Interviewer: This site on a peptidylprolyl isomerase mixes aromatic side chains with charged groups and exposed loop backbone, so a binder must cover greasy surface while satisfying polar partners.

The target is: MGVTKTTHQEGSGAIPKPGQTVTIEYTGYLKDTTQPDNKGKKFDSSVGRGDFITRIGVGQVIKGWDEGVTTMKVGEKATLDITSDYAYGERGFTGHIPPRADLIFDVELKHVE

The starting minibinder is: ESLRERVRKMSEEERREFVRDFVYLLGKFQRERGGVQREEAGEVIKRFLAKVFPDATEEEKEEFVNAAFSLSPTEMFSAKGILELLEKLR

Folding the sequences together gives this model.
């Protein structure tokens, strides 16, 4: 239970440590096992809006990201398969994520500082 | 003094402190409560706003909560997203 990472492109750079600031390109989908790659409805994406910048490993993002992204190297592209308890849980996120939704994120780690 | 007027008068340091505290508060809420339900999270946000903006009306605080929930789930947990929210209130 938690987060499973599938790497599509290995990175060559640093692995972020908890507390560092990361720059990420992402697209998030509700997990739907009836769809190709389990990708259901897209609920969020940084593509076209600019990369997402956040501190990682410190509880500022969902647990699946805190645990998944801190295993990635700069330059890595991966898919994070995240169970709902590592995402928005039994309550979801009003207006965006239904209760108990598992999530699929395509993620590229662009920078760590 | 209205919430918007107070936001316009905030220094850069005050904005950074607000954003840091807000993101921390919401992240802690999400981890402890297992999600982000508007009713419960809205109450926590309004309590935080009352401390930072003691003269804010309930209507102004509700408006802030509405604006926050119009952000994407990822943006609502980010310094950039909350900074942009503050800029819209100026």
């Amino acid at each position: 239970m938690g987060v499973t990472k599938t790497t599509h492109q290995e990175g060559s750079g640093a692995i972020p440590k908890p507390g560092q600031t990361v720059t990420i390109e992402y697209t998030g989908y509700l997990k739907d096992t009836t769809q190709p790659d389990n990708k259901g409805k897209k609920f969020d994406s940084s593509v076209g809006r600019g990369d997402f910048i956040t501190r990682i490993g410190v509880g500022q993002v969902i647990k699946g990201w805190d645990e998944g992204v801190t295993t990635m190297k700069v330059g890595e592209k991966a898919t994070l398969d995240i169970t709902s308890d590592y995402a928005y849980g039994e309550r979801g996120f009003t207006g965006h994520i239904p209760p108990r939704a598992d999530l699929i994120f395509d993620v590229e780690l662009k920078h760590v500082e | 003094e209205s919430l918007r007027e107070r936001v316009r008068k905030m220094s850069e340091e005050e904005r950074r402190e607000f954003v840091r505290d807000f993101v921390y508060l919401l992240g802690k809420f999400q981890r402890e409560r297992g999600g982000v339900q508007r009713e419960e999270a809205g109450e926590v946000i309004k309590r935080f706003l009352a401390k930072v903006f003691p003269d804010a009306t309930e209507e102004e605080k509700e408006e802030f909560v509405n604006a926050a929930f119009s952000l994407s789930p990822t943006e609502m947990f980010s310094a950039k997203g909350i900074l942009e929210l503050l800029e819209k209130l100026r």

How do they meet?

Designer: The binder's second helix lies against target Q60, K63 and Y88, and the following loop runs along target R91 to T94. Binder residues 71 to 78 reach target D44, F52 and F93. All structures and binding changes here come from a prediction model's assessment of each variant, without measurement. Each round alters the incumbent, the best design so far.

Interviewer: Should I prioritize R33T when choosing binders to make?

Designer: No particular reason; predicted binding is about unchanged. Binder R33 sits near the like charge of target R91. Threonine removes that charge, but the variant's placement is too uncertain to interpret.

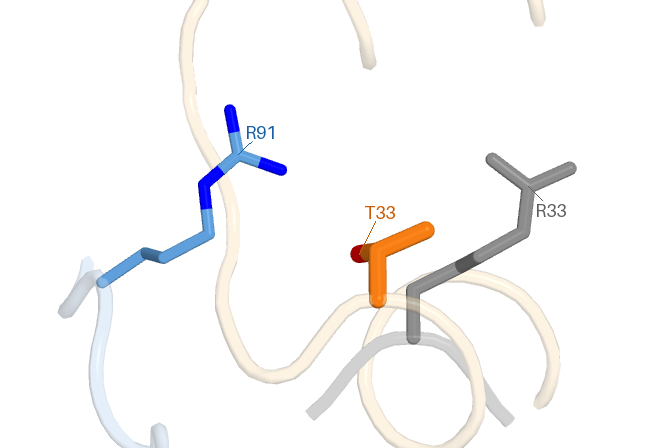
R33T beside target R91, with the old side chain gray, the new one orange and target residues blue. In every panel, a dashed line is a polar contact in that particular model; the text follows the consensus of the predictions, so the two can differ.

Interviewer: What's the effect of V36I?

Designer: Neutral, as modelled. Both loop residues rest on target F93 and form backbone hydrogen bonds with target G92 and T94. The extra carbon apparently adds little.

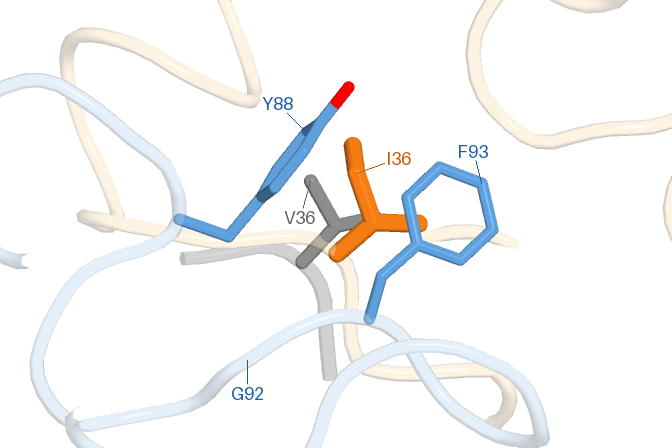
V36I with target Y88, G92 and F93.

Interviewer: Would R31P strengthen the grip?

Designer: No, predicted binding stays roughly where it was. This helix arginine bonds to target V61's backbone and forms a salt bridge with target D66. Proline can do neither, but without a reliable pose the tie goes unexplained.

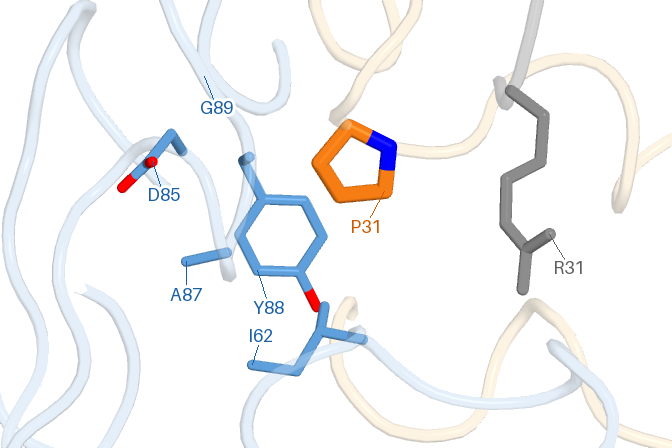
R31P near target I62, A87 and Y88, with the old binder laid onto the new pose.

Interviewer: Does Q37D reduce affinity?

Designer: No, it raises predicted affinity and becomes the incumbent. The loop glutamine lies against target R91 and bonds to its backbone, whereas aspartate only grazes it. Binder R33 now makes both kinds of contact with that arginine, while binder V23 leaves target Q60. A negative charge near target R91 may help.

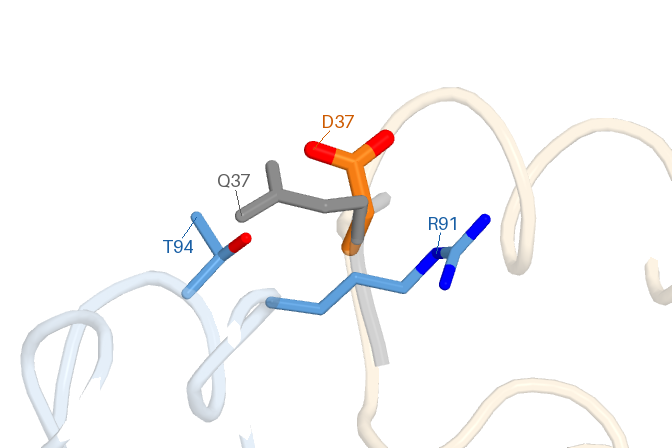
Q37D with target R91 and T94.

Interviewer: Does M76F weaken or strengthen the grip?

Designer: Neither; the computed grip is essentially unchanged, so methionine stays. Either loop residue leans on target F93, and the ring brings no evident advantage.

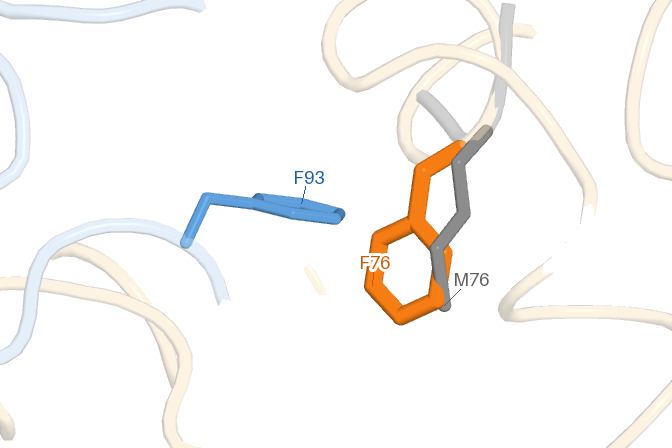
M76F beside target F93.

Interviewer: Should I prioritize G35Q?

Designer: No, predicted binding falls sharply. The loop glycine skims target Y88, R91 and G92, and the glutamine variant has no dependable placement. This turn may need glycine's small size or unusual backbone angles.

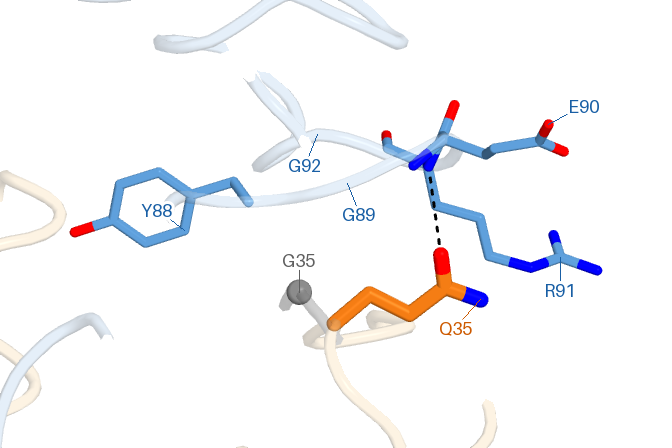
G35Q with target residues Y88 through G92.

Interviewer: What's the effect of D37L?

Designer: Positive in the prediction, and leucine is carried forward. It rests against target R91, which aspartate hardly reaches. Arginine has a hydrocarbon stem beneath its charged tip, and leucine plausibly exploits that surface.

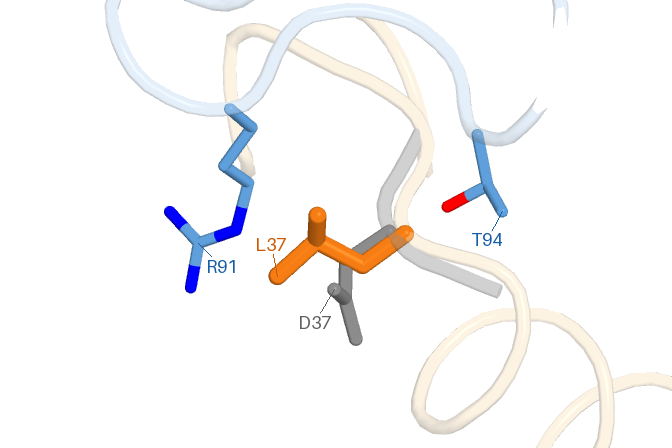
D37L with target R91 and T94.

Interviewer: Would F69Y strengthen the grip?

Designer: No, it weakens the modelled grip. Either ring reaches target F93 from the fourth helix. Elsewhere, binder P73 and T74 gain contacts while binder Q30, R31 and R33 lose some, so the added hydroxyl may shift how the binder sits.

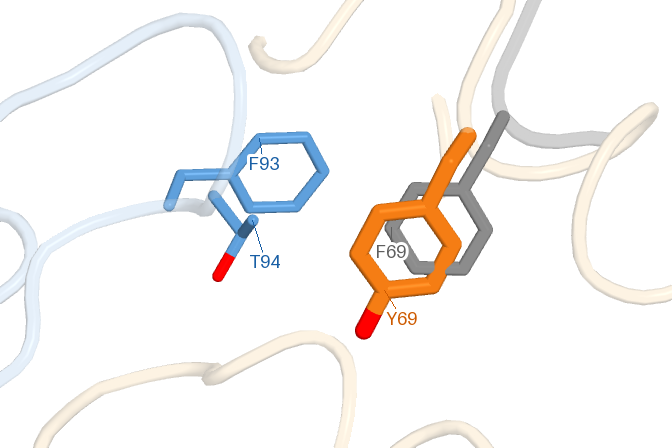
F69Y with target F93 and T94.

Interviewer: Does F77I reduce affinity?

Designer: No, it greatly raises predicted affinity, and I77 joins L37 in the incumbent. The loop phenylalanine contacts target F93; isoleucine instead meets target F52 and V61, and binder P73 gains target F43. The smaller, branched side chain probably seats the loop better among these hydrophobic residues.

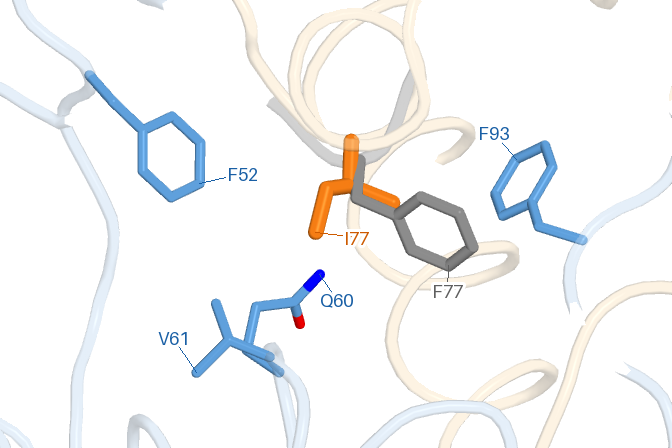
F77I with target F52, Q60, V61 and F93.

Interviewer: Does R38L weaken or strengthen the grip?

Designer: It weakens the predicted grip severely. Binder R38, in the third helix, lies against target T94 and bonds to it through its own backbone. Leucine could in principle keep that bond, suggesting the side chain matters, but the new pose is too doubtful to say how.

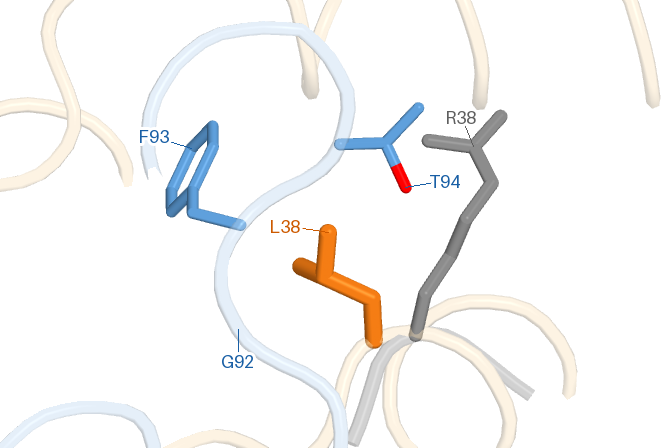
R38L near target G92, F93 and T94, with the old binder laid onto the new pose.

Interviewer: Is L37Y worth prioritizing?

Designer: No, expected binding drops steeply. Tyrosine touches target R91 as leucine does, while binder V23 loses a backbone hydrogen bond to target Q60. The ring may be too bulky, though the contacts hardly explain so large a loss.

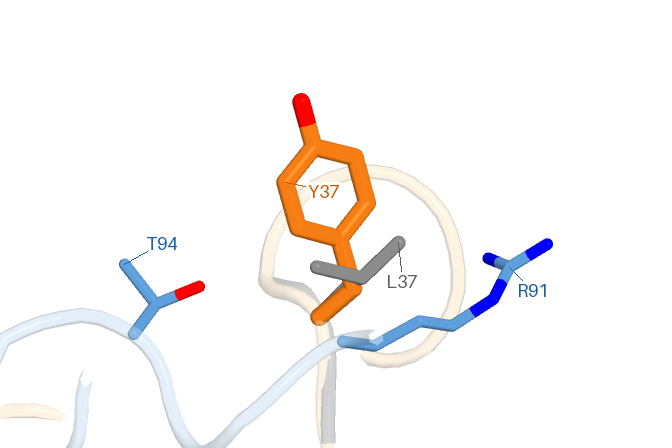
L37Y with target R91 and T94.

Interviewer: And the effect of going back, with L37D?

Designer: Neutral, by prediction, so leucine stays. Aspartate again only brushes target R91 and T94. Leucine's earlier advantage doesn't reappear with binder I77 present, so its value seems to depend on the rest of the interface.

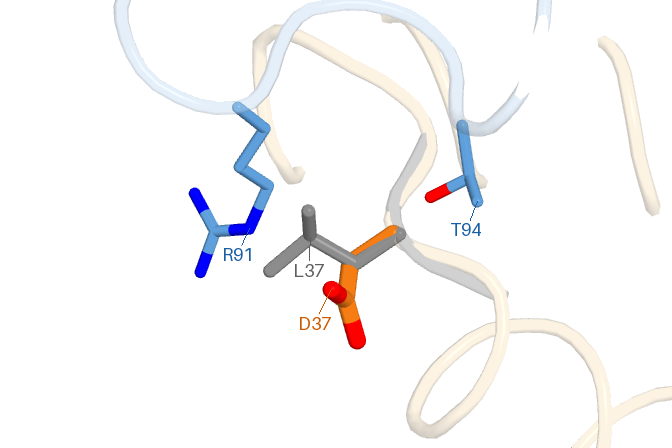
L37D with target R91 and T94.

Interviewer: Would G27R tighten the grip?

Designer: No, computed binding stays about level. The helix glycine scarcely reaches the target, whereas arginine hydrogen-bonds to target T54 and Q60. However, binder R31 loses its contacts with target V61 and K63, so gains and losses may cancel.

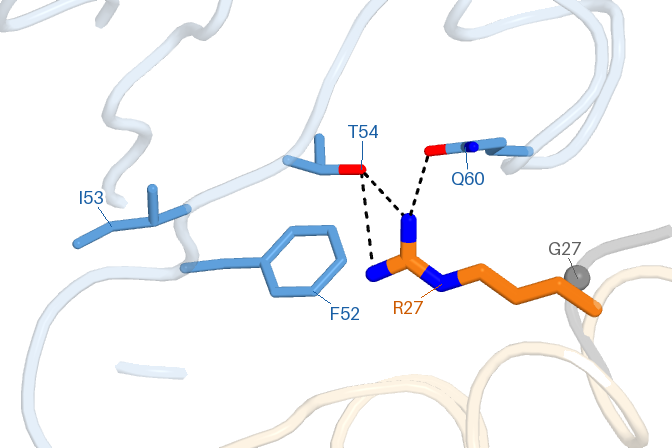
G27R with target F52, I53, T54 and Q60.

Interviewer: Does R33Q reduce affinity?

Designer: No, it leaves predicted affinity much as it is. Glutamine keeps the packing and backbone hydrogen bond with target R91 while removing the like charge. As with threonine, neutralizing this position gains nothing clear, suggesting the repulsion costs little.

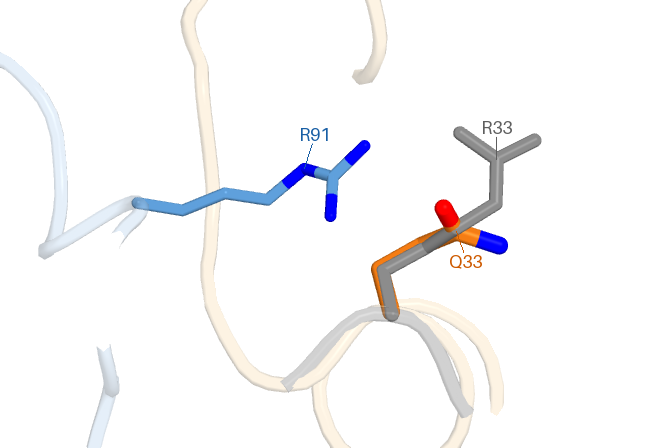
R33Q beside target R91.

Interviewer: Which way does P73S move the grip?

Designer: The modelled grip becomes far weaker. Proline nestles against target F43, D44, F93 and H96, and the serine variant cannot be placed with confidence. A small polar residue presumably sacrifices both the ring's nonpolar surface and its restraint on the loop.

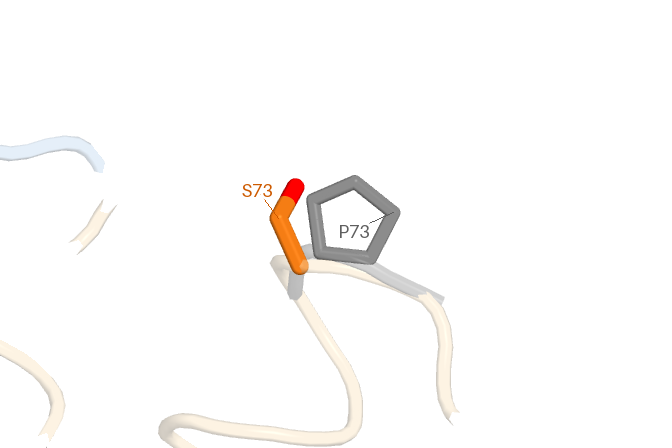
P73S, with the old binder laid onto the new pose and no target residues drawn.

Interviewer: Should I prioritize K80M?

Designer: No, predicted binding falls a long way. Lysine, in the fifth helix, donates a hydrogen bond to target R49's backbone. Methionine cannot, and settles on target F52 and I53 as contacts shift elsewhere. The added hydrophobic contact apparently fails to replace that polar anchor.

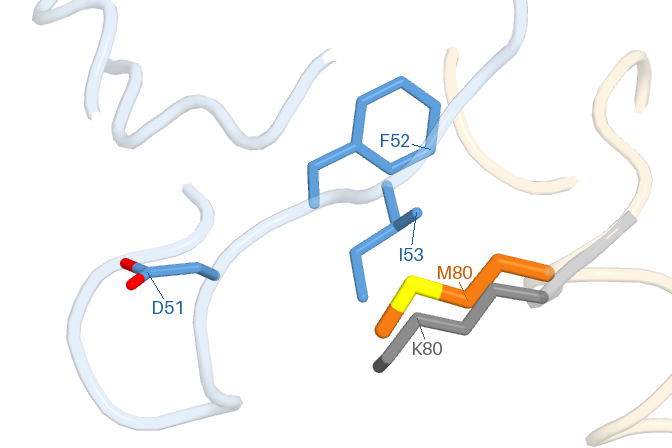
K80M near target D51, F52 and I53, with the old binder laid onto the new pose.

Interviewer: What's the effect of Q30L, briefly?

Designer: Strongly negative, as computed. This helix glutamine lightly touches target Q60, V61, I62, Y88 and F93. Leucine presses on target Y88, but binder R31 and R33 lose their packing against target K63 and R91, respectively. One closer contact may unsettle its neighbours.

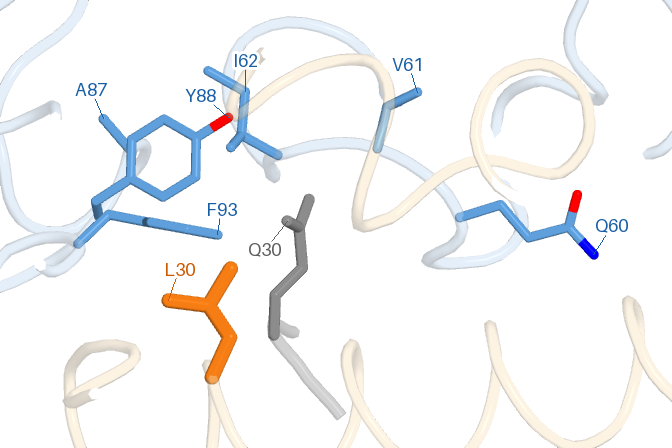
Q30L with target Q60, V61, I62, A87, Y88 and F93.

Interviewer: Would P73V strengthen the grip?

Designer: No, it greatly weakens the predicted grip. Valine keeps target F93 and H96 but trades target F43 and D44 for Y88, and binder S72 loses its hydrogen bond to target D44. Together with serine's result, this suggests proline's shape matters beyond being nonpolar.

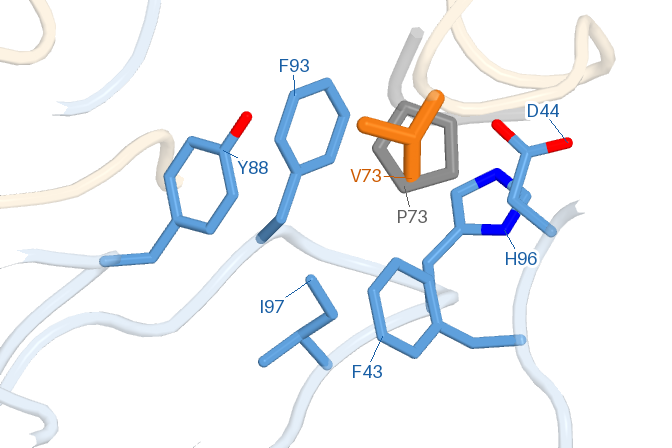
P73V with target F43, D44, Y88, F93, H96 and I97.

Interviewer: Does M76P reduce affinity?

Designer: Yes, expected affinity drops heavily. Methionine rests on target F93, while the proline variant has no trustworthy pose. Since phenylalanine is tolerated here, proline's constrained backbone or shorter reach may be responsible.

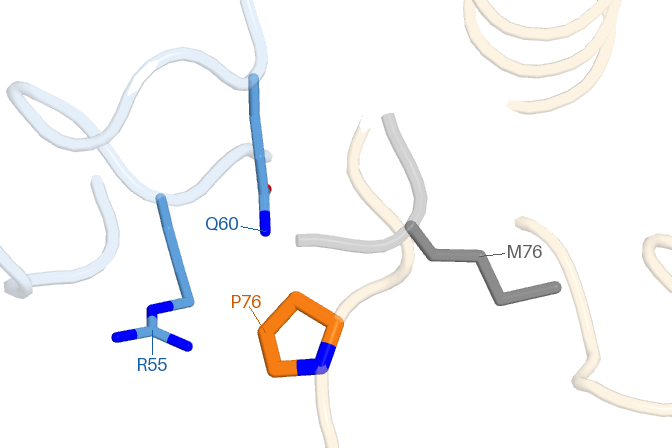
M76P near target R55 and Q60, with the old binder laid onto the new pose.

Interviewer: Which design is best overall?

Designer: The one carrying Q37L/F77I, predicted to bind far better than the start, with a confidently modelled interface.

Its sequence is: ESLRERVRKMSEEERREFVRDFVYLLGKFQRERGGVLREEAGEVIKRFLAKVFPDATEEEKEEFVNAAFSLSPTEMISAKGILELLEKLR

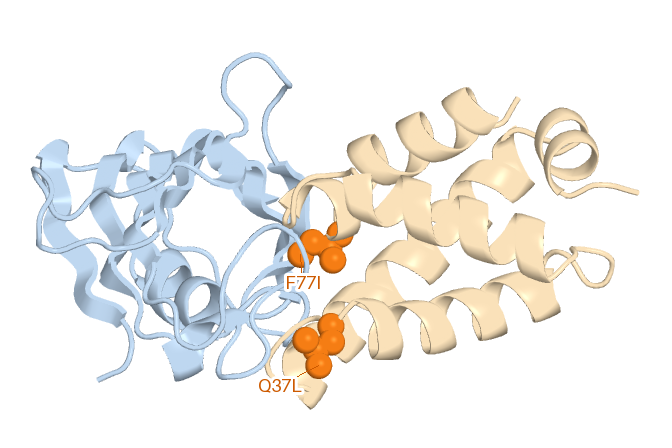
The final complex, with the target pale blue, the binder pale orange and the Q37L/F77I side chains as orange spheres.

Interviewer: What does this target want from a binder?

Designer: The predictions favor a closely fitted hydrophobic loop: isoleucine at binder position 77 against target F52 and V61, proline at 73 among target F43, F93 and H96, and methionine or phenylalanine at 76 on target F93. Polar contacts flank it, from binder S72 and T74 to target D44, and from binder E75 and K80 to target R49.

Along target R91 to T94, they favor a binder with glycine at 35, valine or isoleucine at 36 pairing backbone to backbone, leucine or aspartate at 37, and arginine at 38.

They argue against tyrosine at binder positions 37 or 69, proline at 76, and the hydrophobic substitutions Q30L, R38L and K80M. Extra contacts alone do not ensure better predicted binding, because the rest of the interface can shift in response.